# Fitting a minibinder to the hydrophobic face of RatA

A tyrosine on a loop, flanked by a lysine and a leucine, was the landmark of this site on the ribosome association toxin RatA from Alphaproteobacteria. Much of the remaining surface was hydrophobic, built from phenylalanines, isoleucines and leucines on the target's strands and helices.

Target sequence: MFMSIHSQEYLSDHSVKQIYSLITDIESYPEFLPWCGEAKVIDKFDNTIIADLSISFKYLTERYRSEVKLAPPKKSRAKIEVSTISGPFKYLNTTWELSSKGKGTLIKFNIDFCFKSTVLQKIIGIFFNKACEKMLAAFVSRANELYGK

Starting minibinder, 93 residues: EKRQLTKAQIEELLDAMVEWMEENGIEISEDDADVEIDEESEEEFDELVENYFNGGDVREFLRRKRKELGERRAKKIFISMLARLFIMFILSQ

Computed backbone of the complex, before any changes:
Amino acid sequence: MFMSIHSQEYLSDHSVKQIYSLITDIESYPEFLPWCGEAKVIDKFDNTIIADLSISFKYLTERYRSEVKLAPPKKSRAKIEVSTISGPFKYLNTTWELSSKGKGTLIKFNIDFCFKSTVLQKIIGIFFNKACEKMLAAFVSRANELYGK
Amino acid sequence: EKRQLTKAQIEELLDAMVEWMEENGIEISEDDADVEIDEESEEEFDELVENYFNGGDVREFLRRKRKELGERRAKKIFISMLARLFIMFILSQ
């Protein structure tokens, strides 16, 4: 069993509440995440969202259910933890940690992925970080679209 | 209906491409991960997938493409194909 970890920090000009609202508005993901076909919130309880999402590429369509654990903005900090309940992503976990910095937000974006493939081990360091960077960039671009100026 | 690649088929394509590139001295670096996805690379990926679905040999496909495009351009296309397959493999887990 191998593990790959991507950690990235980004200083956004937008508030913690704005960034948190963007990340937790899961049903809007198809509007700006190019791989996301559908996203539907199935249930909400306590500080947890259960959502069904689909990934659509030309030759691949997958569906999965995610559990999203929320720590809403409090004292200028927030956290979102995403894991897969069912579907192909049970080995992939994402964490967003948000904290106020100046007038904006320091975003700590972490993804880890566990795998067994020896071939994947040879190439994962090349492609995984870039894929994670593109994911974060999509959220950053969306924030600027929604909240800019 | 649109044909779908299974998890096993995606892994087979990845394995074959990585192994073939190693055997042919084509090294991949982190600098190569900045490969842009464009219409040409999408068309070339479609050809790879169509060749595979038609029972064609992936290694012969790659050898032919390297000859056709030249080493530098072929490497760029191959890395784009690997990037697409990698993302699909992650998403199929």

In the starting complex, the binder's N-terminal loop and third helix met target Tyr59, and its first helix lay against target Val119 and Ile123. Its C-terminal helix spanned the site, touching target Phe57, Leu60, Phe113 and Phe127, among others.

All structures and outcomes were computed rather than measured, with each mutation's effect deduced from how a prediction rated the interface. Every round was compared with the parent, meaning the best design up to that point.

## 1. M88Q

M88Q, in the binder's C-terminal helix, was predicted to weaken binding severely. Met88 had rested against target Tyr59 and Leu60, and with glutamine there the binder could no longer be placed reliably. The two side chains are similar in length, so this parent may have depended on methionine's nonpolar contact to hold its position.

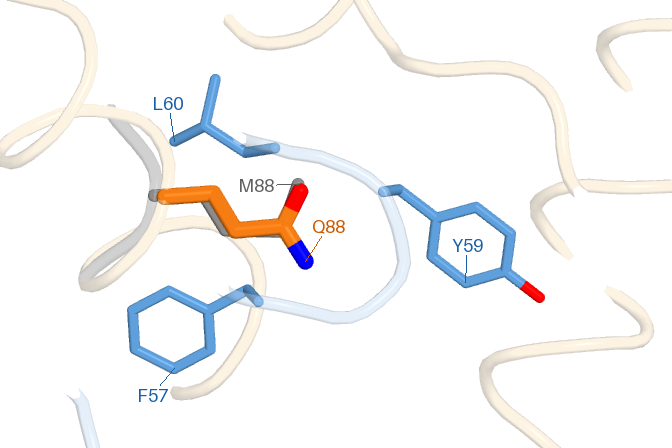
M88Q laid onto the earlier design's pose, with the old side chain in gray, the new one in orange, and target Phe57, Tyr59 and Leu60 in blue. The close-ups each come from a single predicted structure, whose polar contacts are dashed; only those that persist from model to model count as bonds in the text.

## 2. I28L+R84M

The modelled interface improved with I28L+R84M, and this design became the parent. In a binder loop, Leu28 touched target Ile126 just as isoleucine had. In the C-terminal helix, Arg84 had lacked a steady partner, whereas Met84 settled against target Phe57 and Lys58. Methionine plausibly suited an aromatic ring and a lysine better than another positive charge did, although neither mutation was tested alone. Elsewhere, binder Asp15 gained a hydrogen bond to target Ser117, and binder Asp46 lost its salt bridge to target Lys58.

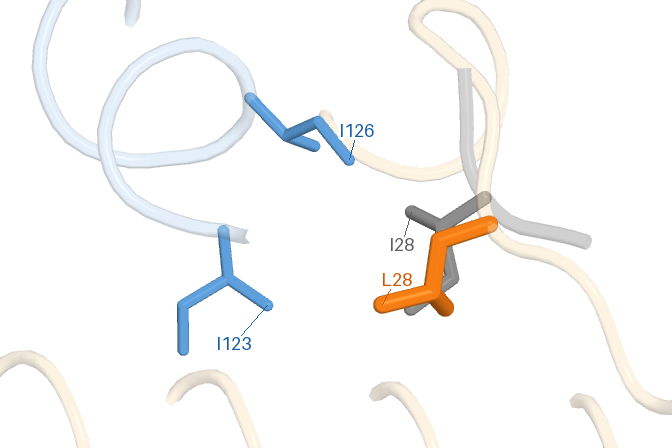
The I28L mutation beside target Ile123 and Ile126.

## 3. M88F

With M88F, the modelled interface deteriorated sharply. The parent's Met88 lay along the target from Phe57 to Leu60, but the variant gave no trustworthy arrangement of the chains. Hydrophobicity alone was evidently insufficient, perhaps because a rigid ring could not follow the loop as a slender, flexible side chain could.

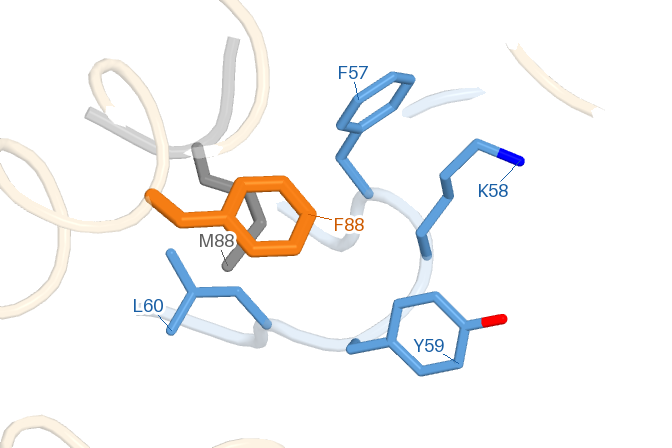
M88F with target Phe57, Lys58, Tyr59 and Leu60.

## 4. F86W

F86W, also in the C-terminal helix, was predicted to weaken binding greatly. Binder Phe86 had sat against target Ile124, Phe127 and Phe128. Tryptophan kept those neighbours and added target Ile123, while binder Asp15 lost its hydrogen bond to target Ser117. These contacts did not explain so large a decline, though the bigger ring may have fitted awkwardly.

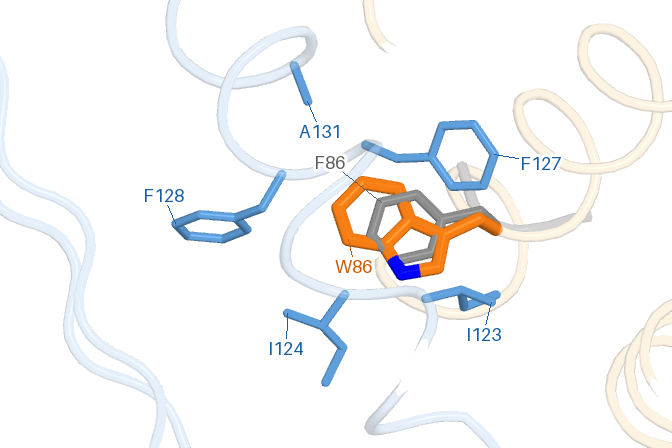
F86W among target Ile123, Ile124, Phe127, Phe128 and Ala131.

## 5. E22D+F86Y

Combining E22D+F86Y made the modelled interface much worse. In the binder's first helix, Glu22 had formed a salt bridge with target Lys122, which the shorter aspartate did not keep. Binder Tyr86 touched target Leu120 and Ile124 but left Phe127 and Phe128, and the first helix also lost contacts with target Ser117, Val119 and Leu120. Either the shortened acid or a hydroxyl in nonpolar surroundings could have been responsible.

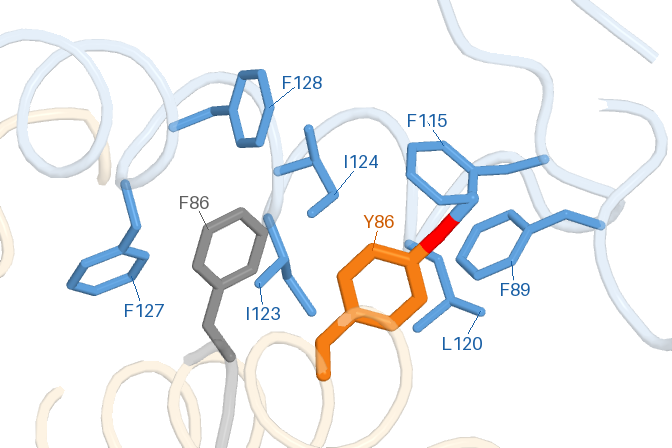
F86Y with target Phe89, Phe115, Leu120, Ile123, Ile124, Phe127 and Phe128.

## 6. V49D

Predicted binding weakened with V49D, in the binder's third helix. Valine had offered a small nonpolar surface to target Tyr59, whereas aspartate made no lasting target contact. The binder's N-terminal loop also rearranged its contacts, with Leu5 losing its main-chain pairing to that tyrosine. A carboxylate was probably a poor substitute for methyl groups beside the ring.

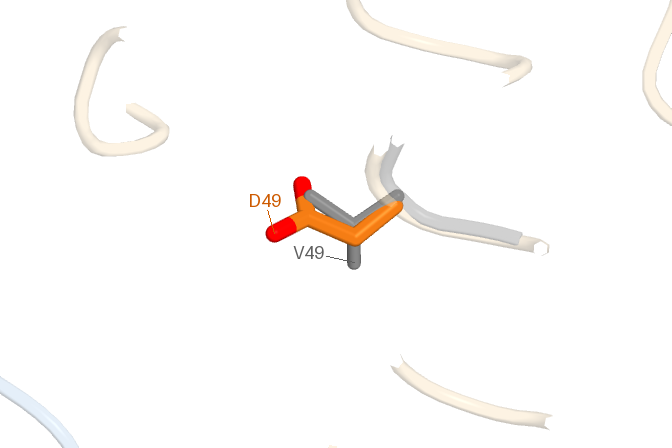
V49D, with the old binder laid onto the new pose and no target residue near enough to draw.

## 7. Q4V+L5G

The modelled interface deteriorated badly under Q4V+L5G, both in the binder's N-terminal loop. Gln4 had touched target Leu60 and hydrogen-bonded to the backbone of target Thr61. Leu5 had leaned on target Tyr59 and paired with its main chain. Neither replacement stayed in contact. Valine lacks a hydrogen-bonding side chain and glycine makes a backbone more mobile, so either could have loosened the loop.

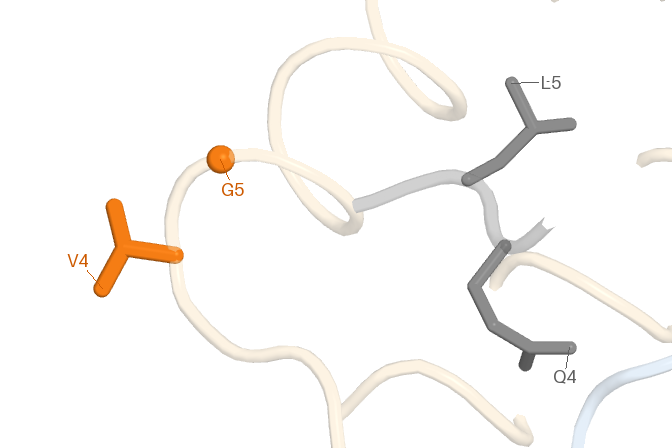
Q4V+L5G, with the old binder laid onto the new pose and no target residue within drawing range.

## 8. F45M+M88E

F45M+M88E was predicted to weaken binding drastically. Phe45, in the binder's third helix, had covered target Lys58 and Tyr59, and binder Met88 had lain along the same loop. No dependable placement emerged for the variant. Removing a ring and introducing a charge into a packed position were both plausible causes, and this round could not separate them.

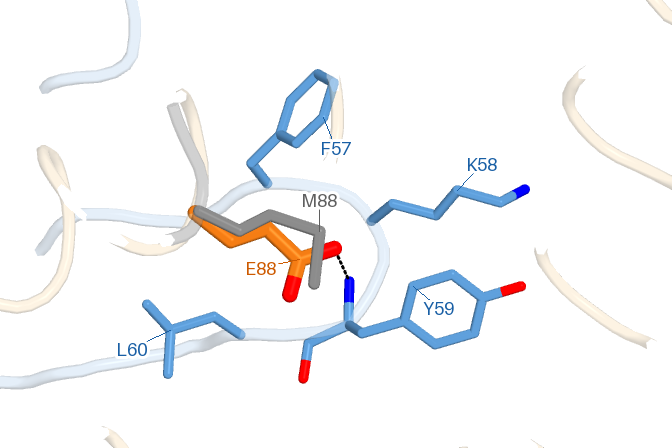
M88E alongside target Phe57, Lys58, Tyr59 and Leu60.

## 9. S92K

Near the end of the binder's C-terminal helix, S92K caused the modelled interface to deteriorate steeply. The small serine had tucked against target Leu60, while the lysine variant's position on the target was uncertain. There may have been too little room for a long, charged side chain.

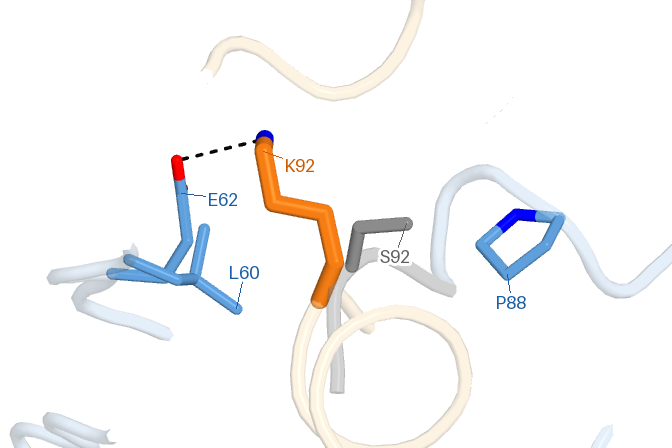
S92K near target Leu60, Glu62 and Pro88.

## 10. F89W

F89W, in the binder's C-terminal helix, was predicted to strengthen binding greatly, and it joined I28L+R84M in the new parent. The binder's phenylalanine had touched only target Leu120. Tryptophan retained that contact and reached target Phe113, Phe115 and Ile124, so its broader ring appeared to fill a hydrophobic space between strand and helix. Binder Leu82 also gained contact with target Ile123, and binder Glu11 replaced Leu14 against target Leu120.

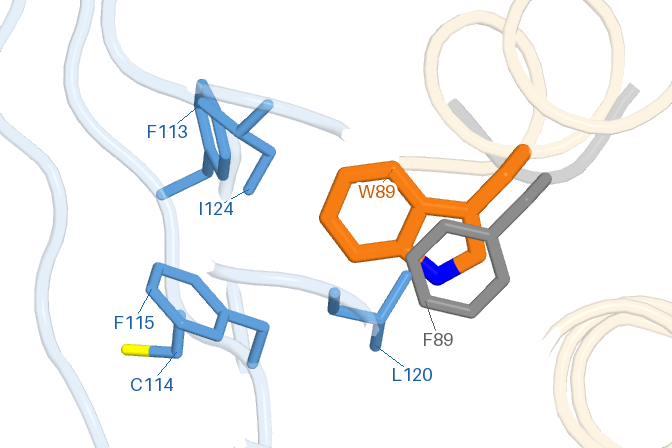
F89W with target Phe113, Cys114, Phe115, Leu120 and Ile124.

## 11. I90V

One position further along, I90V weakened predicted binding. Binder Ile90 had reached target Phe113 and Phe128, but valine merely grazed target Leu92. Both side chains are branched and nonpolar, which suggested that isoleucine's extra carbon was needed to reach the rings.

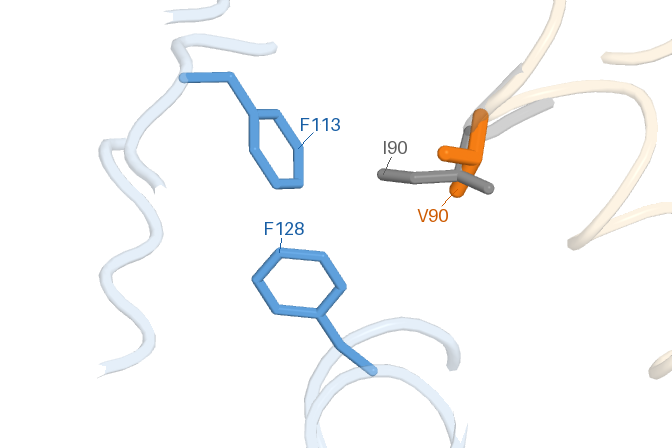
I90V beside target Phe113 and Phe128.

## 12. W89F+I90V

With W89F+I90V, the modelled interface deteriorated severely. The binder's restored Phe89 still met target Phe113, Phe115 and Leu120 but lost Ile124, and binder Val90 had no consistent partner. Because I90V alone had cost less on the same parent, the comparison again pointed to the value of tryptophan at position 89.

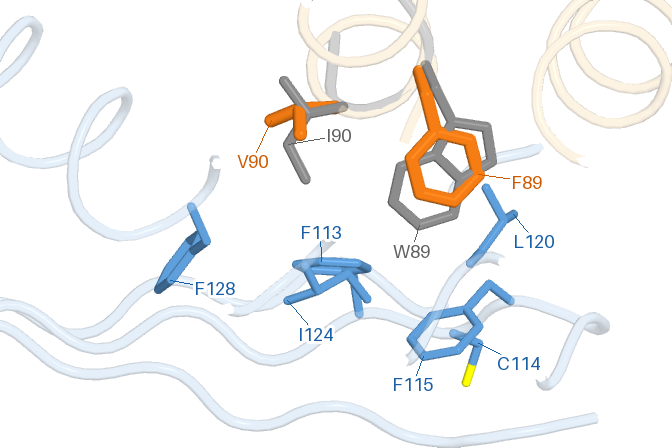
W89F+I90V with target Phe113, Cys114, Phe115, Leu120, Ile124 and Phe128.

## 13. M88Q

Tried on the current parent, M88Q left predicted binding essentially unchanged and was not carried forward. Binder Gln88 kept methionine's contacts with target Phe57, Lys58 and Leu60, and exchanged packing against Tyr59 for a hydrogen bond to its backbone.

The same mutation had been very costly in round 1. Presumably I28L+R84M+F89W now held the binder well enough to accommodate a polar side chain of similar shape. A mutation's effect thus depended on the design that received it.

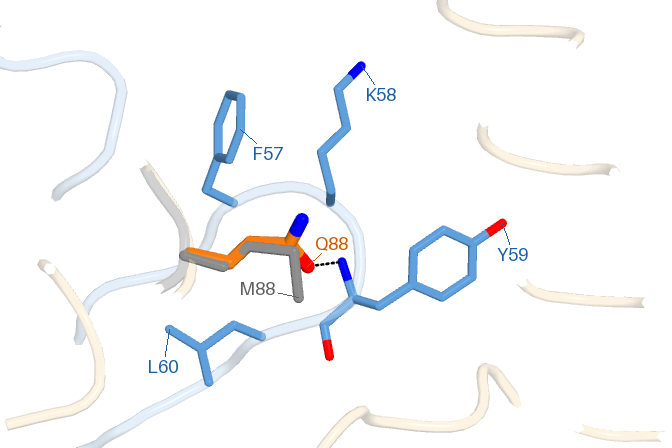
M88Q beside target Phe57, Lys58, Tyr59 and Leu60.

## 14. Q93R

Q93R, at the binder's last residue, was predicted to weaken binding sharply. Gln93 had rested on target Leu92, and the arginine variant could not be positioned with confidence. Since this chain end lay in the interface, added bulk or positive charge may have been hard to accommodate.

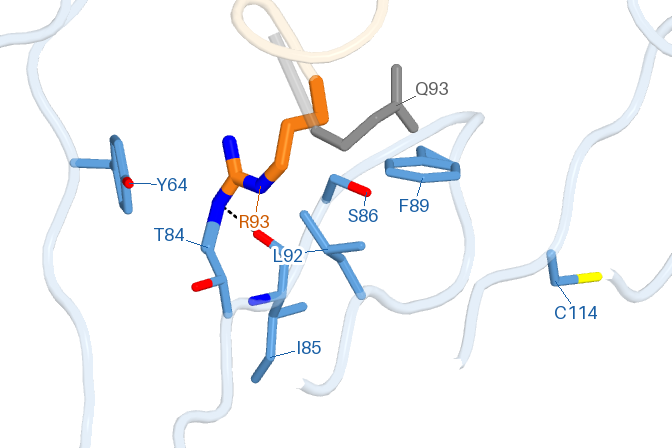
Q93R with target Tyr64, Thr84, Ile85, Ser86, Phe89, Leu92 and Cys114.

## 15. F45Y

A large deterioration of the modelled interface followed F45Y. Binder Phe45 had contacted target Lys58 and Tyr59, but tyrosine kept only the lysine. In the binder's N-terminal loop, Lys2 also left target Tyr59, and Gln4 shifted from target Leu60 to Tyr59. The added hydroxyl seemed to disturb the way several binder residues fitted around this target loop.

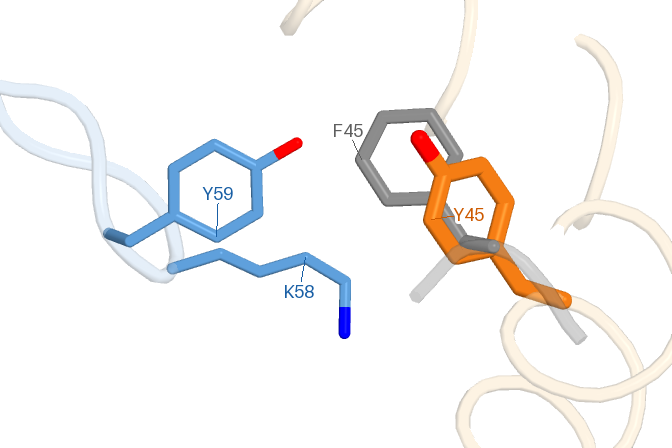
F45Y next to target Lys58 and Tyr59.

## 16. E19D+E30I

Binding was predicted to weaken with E19D+E30I, in the binder's first and second helices. Position 19 only brushed target Val119 with either acid. Binder Glu30 had skimmed target Gly125 and Ile126, and isoleucine made fuller contact with Ile126. Apart from a lost hydrogen bond between binder Gln4 and the backbone of target Leu60, the contacts offered little explanation, and neither mutation could be singled out.

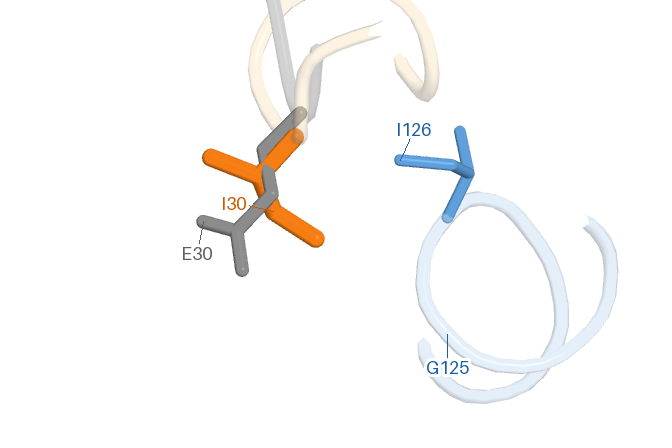
E30I near target Gly125 and Ile126.

## 17. L82Q

The modelled interface deteriorated greatly with L82Q, in the binder's C-terminal helix. Leu82 had nestled against target Ile123 and Phe127, and its replacement left no reliable model of the complex. Those target side chains offer an amide no hydrogen-bonding partner, which probably made glutamine costly to bury.

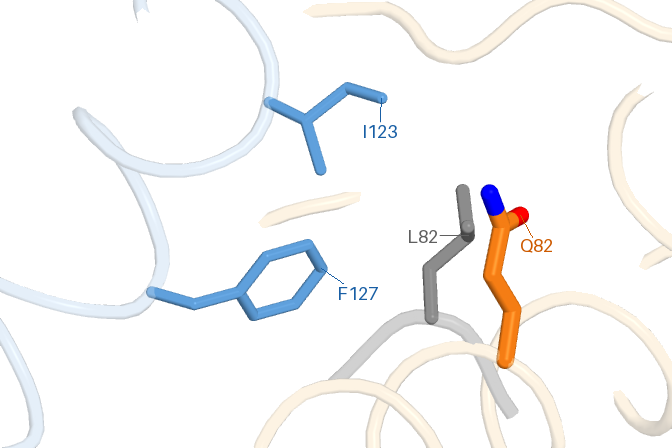
L82Q with target Ile123 and Phe127.

## 18. S29T

S29T, in the loop before the binder's second helix, was predicted to strengthen binding and was kept. Serine and threonine each made only glancing contact with target Ile126, and binder Gln93 lost its contact with target Leu92. The contacts did not account for the gain. Threonine's branched side chain might have steadied the loop, but that remained conjecture.

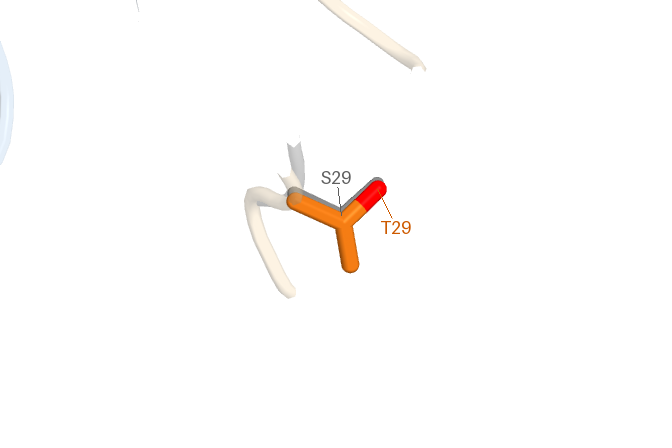
S29T, with no target residue close enough to draw.

## The resulting design

The best design came from round 18 and carried I28L+S29T+R84M+F89W. Its interface was predicted with confidence and was far better than the starting model's.

Final sequence: EKRQLTKAQIEELLDAMVEWMEENGIELTEDDADVEIDEESEEEFDELVENYFNGGDVREFLRRKRKELGERRAKKIFISMLAMLFIMWILSQ

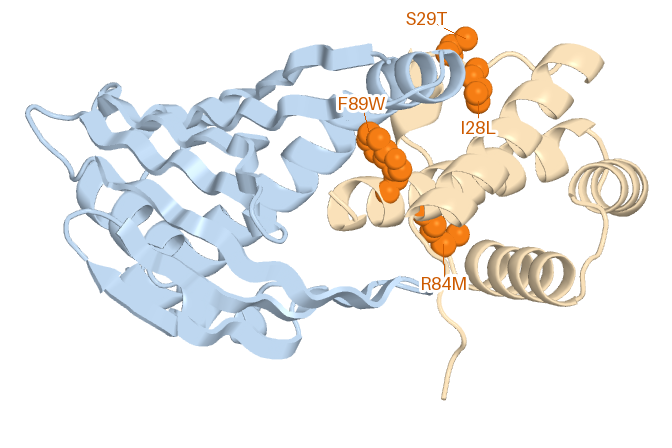
The final complex, with the target in pale blue, the binder in pale orange, and the side chains changed by I28L+S29T+R84M+F89W as orange spheres.

## What the predictions favored for RatA

The predictions favored a hydrophobic helix with side chains sized to each part of the site. Binder Trp89, which linked target Phe113 and Phe115 to Leu120 and Ile124, gave the clearest single gain. Phenylalanine suited binder position 86, against target Ile124, Phe127 and Phe128, while leucine at 82 and isoleucine at 90 supplied the neighbouring packing. Flexible methionines at binder positions 84 and 88 covered target Phe57 and the following loop, although Met84 shared its credit with Leu28.

Around target Tyr59, the preferred arrangement combined nonpolar binder Phe45 and Val49 with hydrogen bonds from binder Gln4 and Leu5 to the target's backbone. Binder Glu22, Asp34 and Glu42 formed salt bridges with target Lys122, Lys130 and Lys58 respectively, though none was tested alone. Threonine was favored at binder position 29 for reasons that stayed unclear.

On the binder, the predictions argued against extra bulk at 86, a shorter side chain at 90, polar or charged groups at 45, 49 and 82, and long basic residues at 92 and 93. Position 88 did poorly with phenylalanine and tolerated glutamine only after the rest of the modelled interface had improved, leaving methionine as the safer choice.